Antibody Fv variants against a Corynebacterium ArsR-type protein

The target was an HTH arsR-type domain-containing protein from Corynebacterium.

Target sequence: MTTVQLAFNNSAAASVIAALDSPLRISIITRLAERDHYVHELVKATGKSQPLISQHLRVLKQAGIVSSERNGREVTYSLVAPEVLTLLEDAAKIAS

Starting Fv, numbered sequentially along each chain: VH: QVQLVQSGAEVKKPGSSVKVSCKASGGTFTDYAMHWVRQAPGQGLEWIGMIDPEVGRTNYNQKFKGRATITADKSTSTAYMELSSLRSEDTAVYYCARYVAISPSYSWYWGQGTLVTVSS VL: QIQLTQSPSSLSASVGDRVTITCSASSSVGSIYWYQQKPGKAPKAWIYLTSRLQSGVPSRFSGSGSGTDYTLTISSLQPEDFATYYCQQMYYGRLTFGGGTKVEIK

Predicted complex (target, then binder):
Amino acid sequence: MTTVQLAFNNSAAASVIAALDSPLRISIITRLAERDHYVHELVKATGKSQPLISQHLRVLKQAGIVSSERNGREVTYSLVAPEVLTLLEDAAKIAS
Amino acid sequence: QVQLVQSGAEVKKPGSSVKVSCKASGGTFTDYAMHWVRQAPGQGLEWIGMIDPEVGRTNYNQKFKGRATITADKSTSTAYMELSSLRSEDTAVYYCARYVAISPSYSWYWGQGTLVTVSS
Amino acid sequence: QIQLTQSPSSLSASVGDRVTITCSASSSVGSIYWYQQKPGKAPKAWIYLTSRLQSGVPSRFSGSGSGTDYTLTISSLQPEDFATYYCQQMYYGRLTFGGGTKVEIK
């Protein structure tokens, strides 16, 4: 018998947490917290390859944390779940 | 410690330009955008624009597009805001500000402000 | 562009009163930031990510809200809380500020 916290979806929560389990994905989220980015801007900022950045963006998008939008010839990514910033801050506080 | 230090007060004539500087320390200059905000006497806060220092991309409040130019010099960790065709309505304190995500908290850091007075 | 409307524009209250300031966005935002500003001084970051207090901010302050409606609450007003409070949002690298709420102590 589940408790009053039945609305807490363990599988959905685990999916979001798994998407945050990467220092590189956290750094992408931090940049997107300020503004949207083209993929090439994230490549330049992180110093990682474009295929790797695109792979990580796909993980974040599949978790519902970011979205993409075509903007002319290029694709931009935006943070659409800013609530993850609170999760990341709390995780960092636990670790300290 | 994140710190933003701005250039000193300026008195300008209408029609001239002003260039305010903002030197950042205590963090990686290129990791965070630099925003410019002003406050006229007795008024609220008004966003002018921003620059991403790593890639040089800028965004401007439409009100200032064409008059404001925001730049950054990575070698000196300094951002600049130049406002041209000054009018008396441009008299304000100009602030630089940046959102810095340094564990354990995220925070907005503000420069001390630069008073620009435009008078004939 | 997102607009922020603060209410009230000013208020006067006694020491010990509960004070609530509202900030309404013209469309949904992810979070709101609050600033305290005293005359002649730069704004000070006060509350970030809607509800998180900056270091050194007294626990009598709290922030809450989601979507379009946000509040800053002072549970027991103190004389040092005299200031103007601004809400701010950041969306796609653009900042918008509320018009401010001036809090005066009787």

However reasonable they look, all the structures and binding effects below were computed rather than measured.

1. VH D31S, VH A101G and VL Y48W together came out behind the starting design, the first reference, in the prediction. VH D31 had made a backbone hydrogen bond to target R31, VH A101 had grazed target T30, and VL Y48 had hydrogen-bonded to target E89. The variant could not be placed reliably, leaving the cause open.

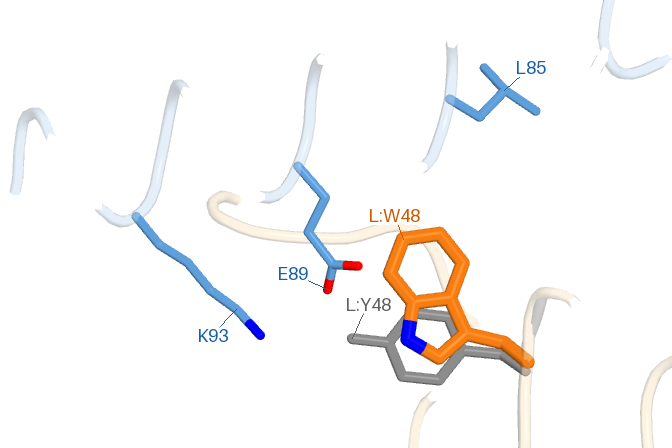
VL Y48W on the reference pose near target L85, E89 and K93, with the old side chain gray, the new one orange and target residues blue. Dashes in these pictures mark polar contacts in a single prediction; only those that persist from model to model count as bonds in the text.

2. Combining VH V55L, Y99N and S103D was expected to hurt badly. VH V55 had rested against target E41, while VH Y99 and S103 only brushed target E34 and A92, respectively. No dependable pose emerged, and no single change could be blamed.

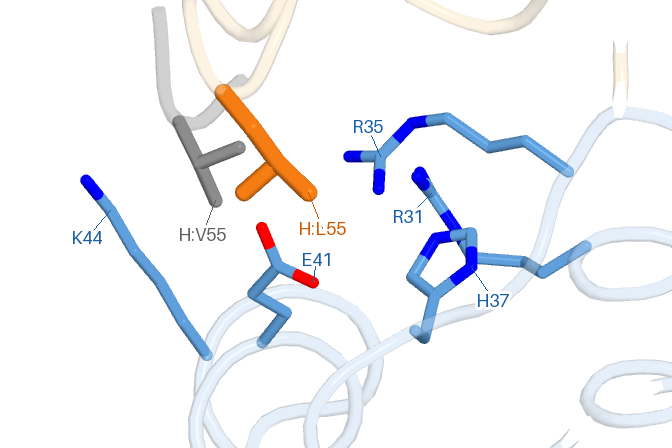
VH V55L with target R31, R35, H37, E41 and K44.

3. VH D31R had a large positive predicted effect and became the reference. Where aspartate had offered a backbone hydrogen bond to target R31, arginine lay against that residue, formed a salt bridge with target E34 and made a backbone hydrogen bond to target R35. Pairing with the glutamate probably outweighed the repulsion from those two arginines.

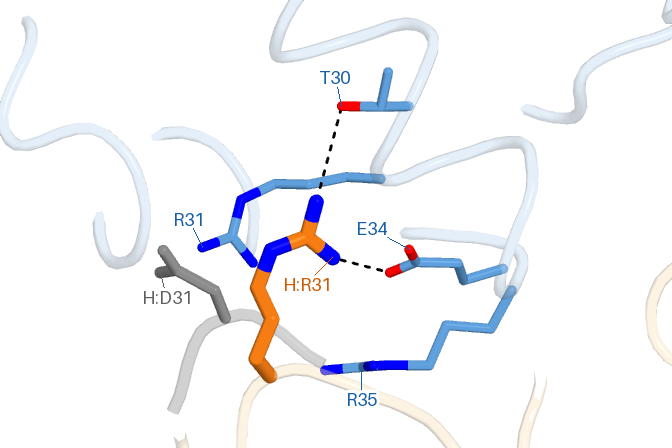
VH D31R with target T30, R31, E34 and R35.

4. With VH R31D, VH D52E and VL Y48H, the design fell far behind in the prediction and had no trustworthy pose. The reversion removed the charge that paired with target E34, a likely cause. The other changes may also have disturbed the VH D52 salt bridge to target R35 and the VL Y48 hydrogen bond to target E89.

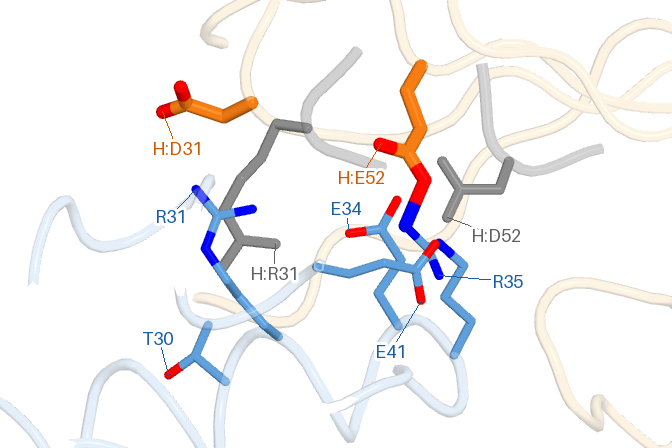
VH R31D and D52E with target T30, R31, E34, R35 and E41.

5. VH R31W came out about level in the prediction, so arginine stayed. The pose shifted, and tryptophan traded the salt bridge to target E34 for packing against target S27, R31 and A45 and a hydrogen bond to target T30. A broad aromatic surface could apparently compensate for the lost charge pair.

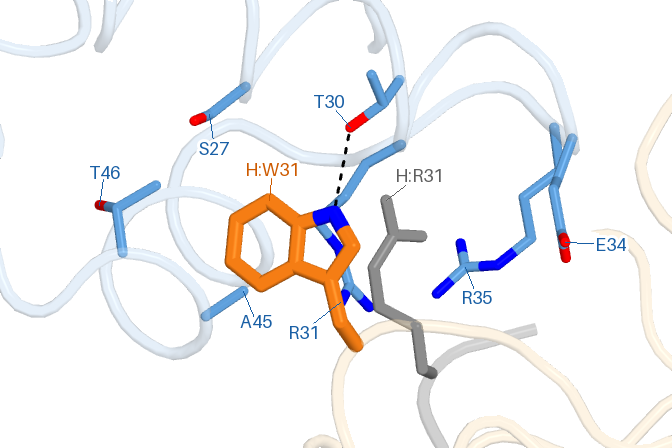
VH R31W with target S27, T30, R31, E34, R35 and A45.

6. The predicted effect of VH T30Q with VH R57N was strongly negative. VH T30 had made a backbone hydrogen bond to target R35. VH R57 had engaged the target through a salt bridge to E41, a hydrogen bond to the D36 backbone and packing against Y38. Both replacements made only glancing contact, so either loss could have mattered.

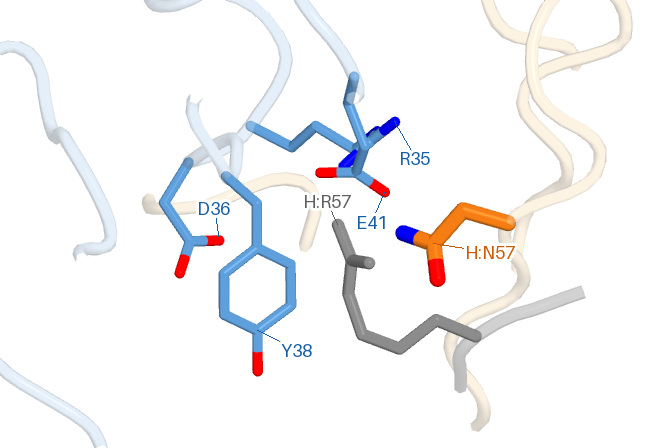
VH R57N with target R35, D36, Y38 and E41.

7. VL L49F was expected to hurt. Phenylalanine kept leucine's contacts with target L85 and T86 and added P82, but hydrogen bonds from VH T30 to target R35 and VH Y106 to target L85 disappeared. The larger ring may have nudged the heavy chain out of its fit.

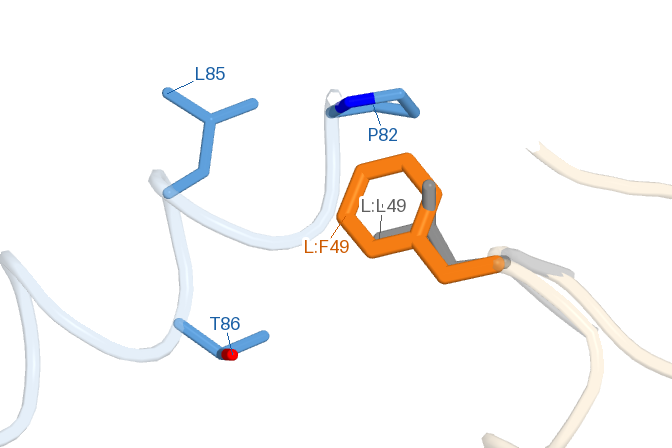
VL L49F with target P82, L85 and T86, the reference overlaid on the new pose.

8. On its own, VH R57L landed far behind in the prediction, without a reliable pose. Leucine could supply neither arginine's salt bridge to target E41 nor its hydrogen bond to the target D36 backbone, suggesting that hydrophobic bulk beside target Y38 was not enough.

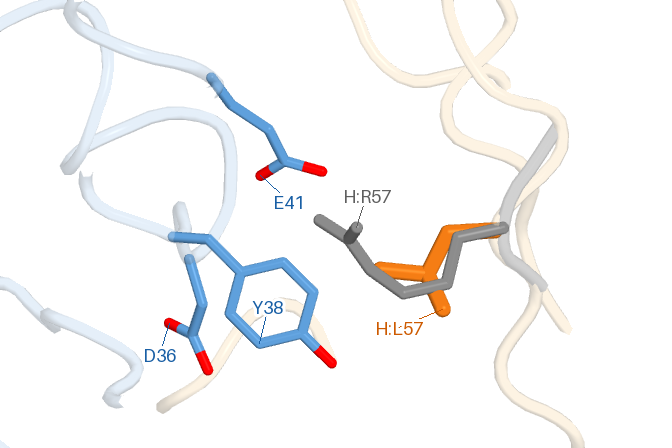
VH R57L on the reference pose with target D36, Y38 and E41.

9. VL S31R, Y48I and Y92L together had a large negative predicted effect. In the reference, VL S31 touched target P82, VL Y48 bonded to target E89, and VL Y92 covered target S78 and V80. The variant's placement was too uncertain to show which change mattered.

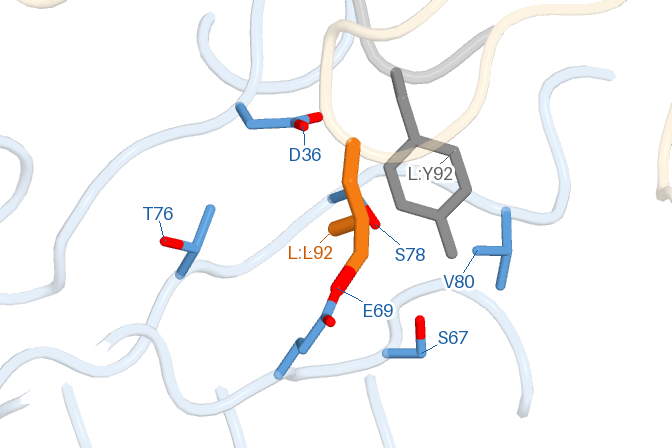
VL Y92L with target D36, S67, E69, T76, S78 and V80.

10. VH R31K plus VL Y48N came out ahead in the prediction, and both were carried forward. Lysine kept the salt bridge to target E34 without arginine's close approach to target R31 and R35, plausibly easing repulsion. VL N48 made no consistent contact, while target E89, the tyrosine's former partner, gained a hydrogen bond from VH S103.

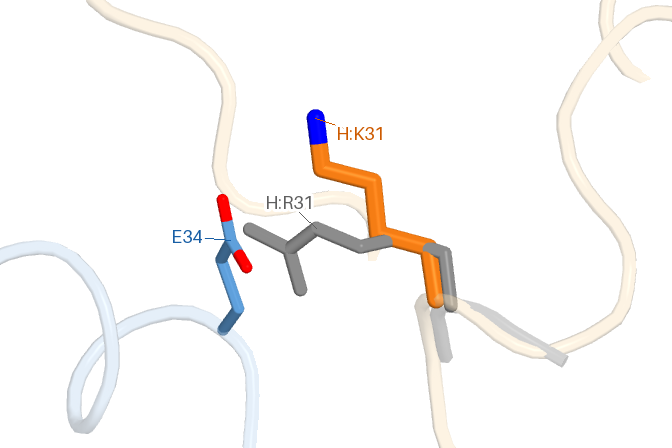
VH R31K with target E34, the earlier binder overlaid on the new pose.

11. Reverting with VH K31R put the design behind in the prediction. Arginine still paired with target E34 and regained a backbone hydrogen bond to target R35, but again sat near the positive target R31. VH S103 and Y106 also lost hydrogen bonds to target E89. Lysine thus seemed the better fit alongside VL N48.

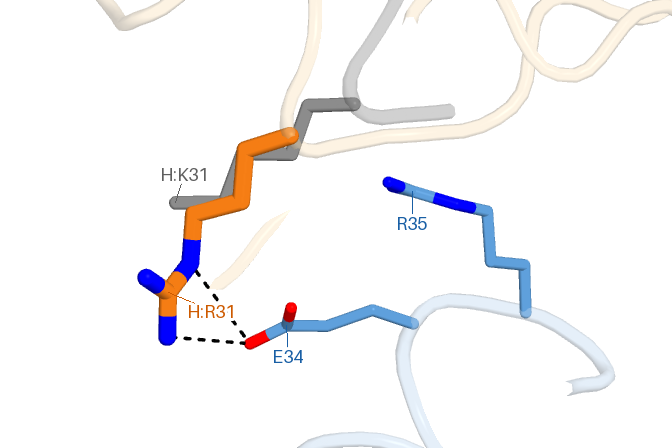
VH K31R with target E34 and R35.

12. VH K31Q, VH R57S and VL G30K were expected to hurt considerably. The pose moved, and the neutral VH replacements gave up salt bridges to target E34 and E41. New hydrogen bonds, from VH Q31 to target R31, VH S57 to target R35 and VL K30 to the target L79 backbone, apparently could not compensate.

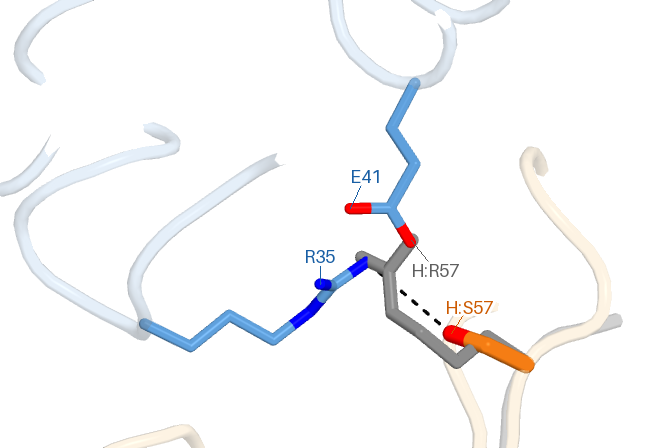
VH R57S with target R35 and E41, the reference overlaid on the new pose.

13. For VL R52Y, the predicted effect was strongly negative, and no convincing pose was found. Arginine had hydrogen-bonded to target T86 and formed a salt bridge with target E89. A neutral ring was probably a poor substitute beside this acidic stretch of helix.

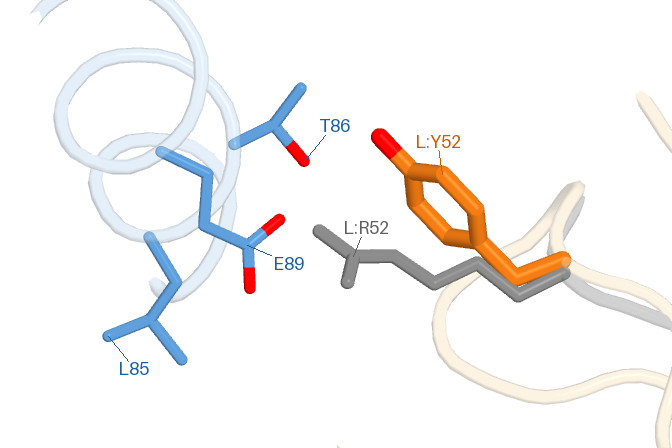
VL R52Y on the reference pose with target L85, T86 and E89.

14. VL N48Y alone came out far behind in the prediction. Unlike asparagine, tyrosine lay against target E89 and hydrogen-bonded to it, but VH K31 lost its salt bridge to target E34 and VH V55 lost contact with target Y38. The local gain seemed to come at the heavy chain's expense.

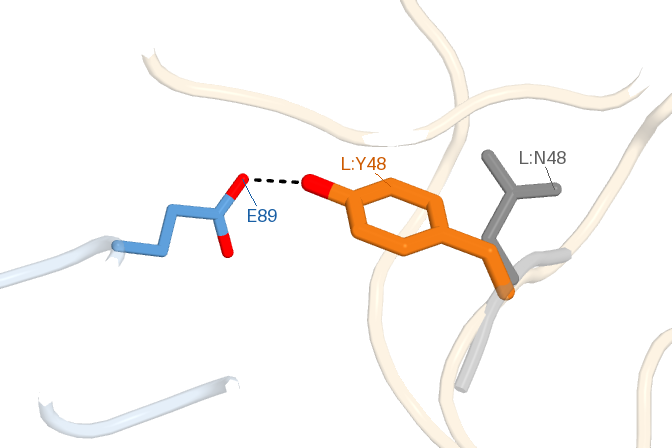
VL N48Y with target E89, the reference overlaid on the new pose.

15. VH A101Y, VH I102S and VL N48Y together were expected to help, and the variant became the reference. VH A101 had touched only target E34, whereas VH Y101 spread across target T30, A33, E34 and L85, with a backbone hydrogen bond to E34 and a hydrogen bond to E89. VH S102 skimmed target E34, where isoleucine had made no lasting contact, and VL Y48 now hardly reached target E89. The contacts pointed to VH Y101, though no variant isolated it.

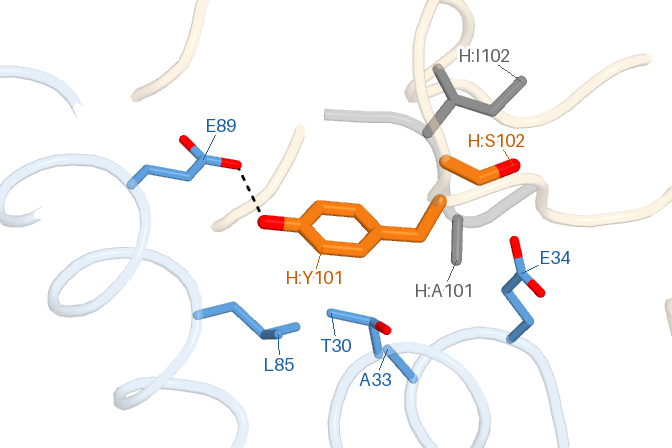
VH A101Y and I102S with target T30, A33, E34, L85 and E89.

16. VH D52Q had a large negative predicted effect and left the pose uncertain. Aspartate had nestled against target R35 in a salt bridge, despite lying near target E41. Losing that pair probably cost more than relieving the repulsion gained.

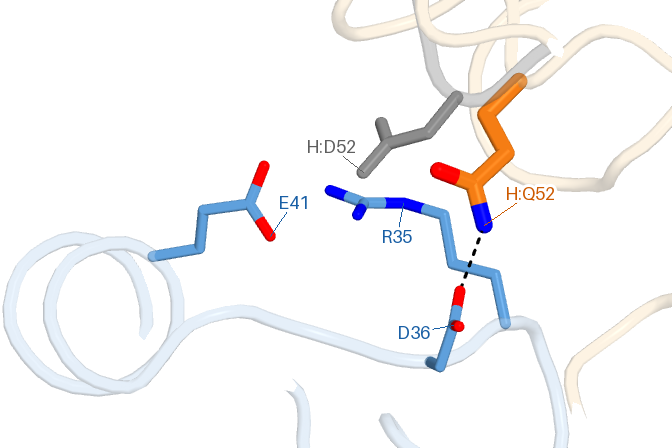
VH D52Q with target R35, D36 and E41.

Variant 15 was the best overall, far ahead of the start in the prediction and with a confidently modelled interface. Its net changes were VH D31K, A101Y and I102S.

Final sequence: VH: QVQLVQSGAEVKKPGSSVKVSCKASGGTFTKYAMHWVRQAPGQGLEWIGMIDPEVGRTNYNQKFKGRATITADKSTSTAYMELSSLRSEDTAVYYCARYVYSSPSYSWYWGQGTLVTVSS VL: QIQLTQSPSSLSASVGDRVTITCSASSSVGSIYWYQQKPGKAPKAWIYLTSRLQSGVPSRFSGSGSGTDYTLTISSLQPEDFATYYCQQMYYGRLTFGGGTKVEIK

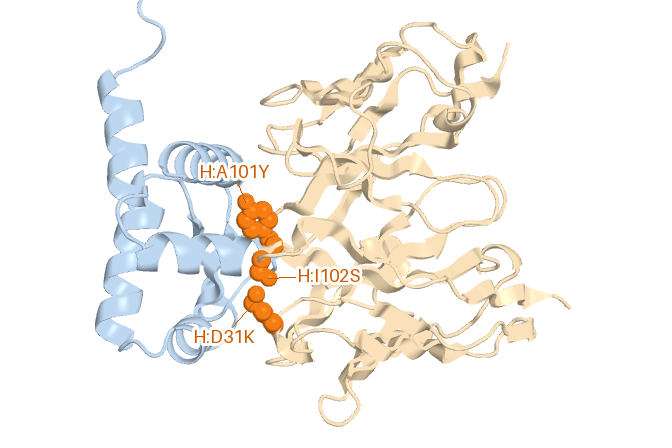
The final complex, with the target pale blue, the binder pale orange and side chains that differ from the start as orange spheres.

Against this target, the predictions favored well-placed charges: lysine at VH 31 for target E34, aspartate at VH 52 for target R35, arginine at VH 57 for target E41 and the D36 backbone, and arginine at VL 52 for target E89 and D90. At VH 31, arginine also did far better than aspartate, and tryptophan roughly matched arginine through different contacts. The favored design also had a tyrosine at VH 101 spanning the target helices that carry E34 and L85, a leucine at VL 49 against target L85, and a tyrosine at VL 92 over target S67, E69, S78 and V80.

The predictions argued against an acid at VH 31, the neutral replacements tried at VH 52, VH 57 and VL 52, and the bulkier phenylalanine at VL 49. VL 48 depended on context: tyrosine fell far behind asparagine as a single change, yet was accommodated alongside VH Y101 and S102. An added local contact was therefore no guarantee of a predicted gain when the rest of the interface had to adjust.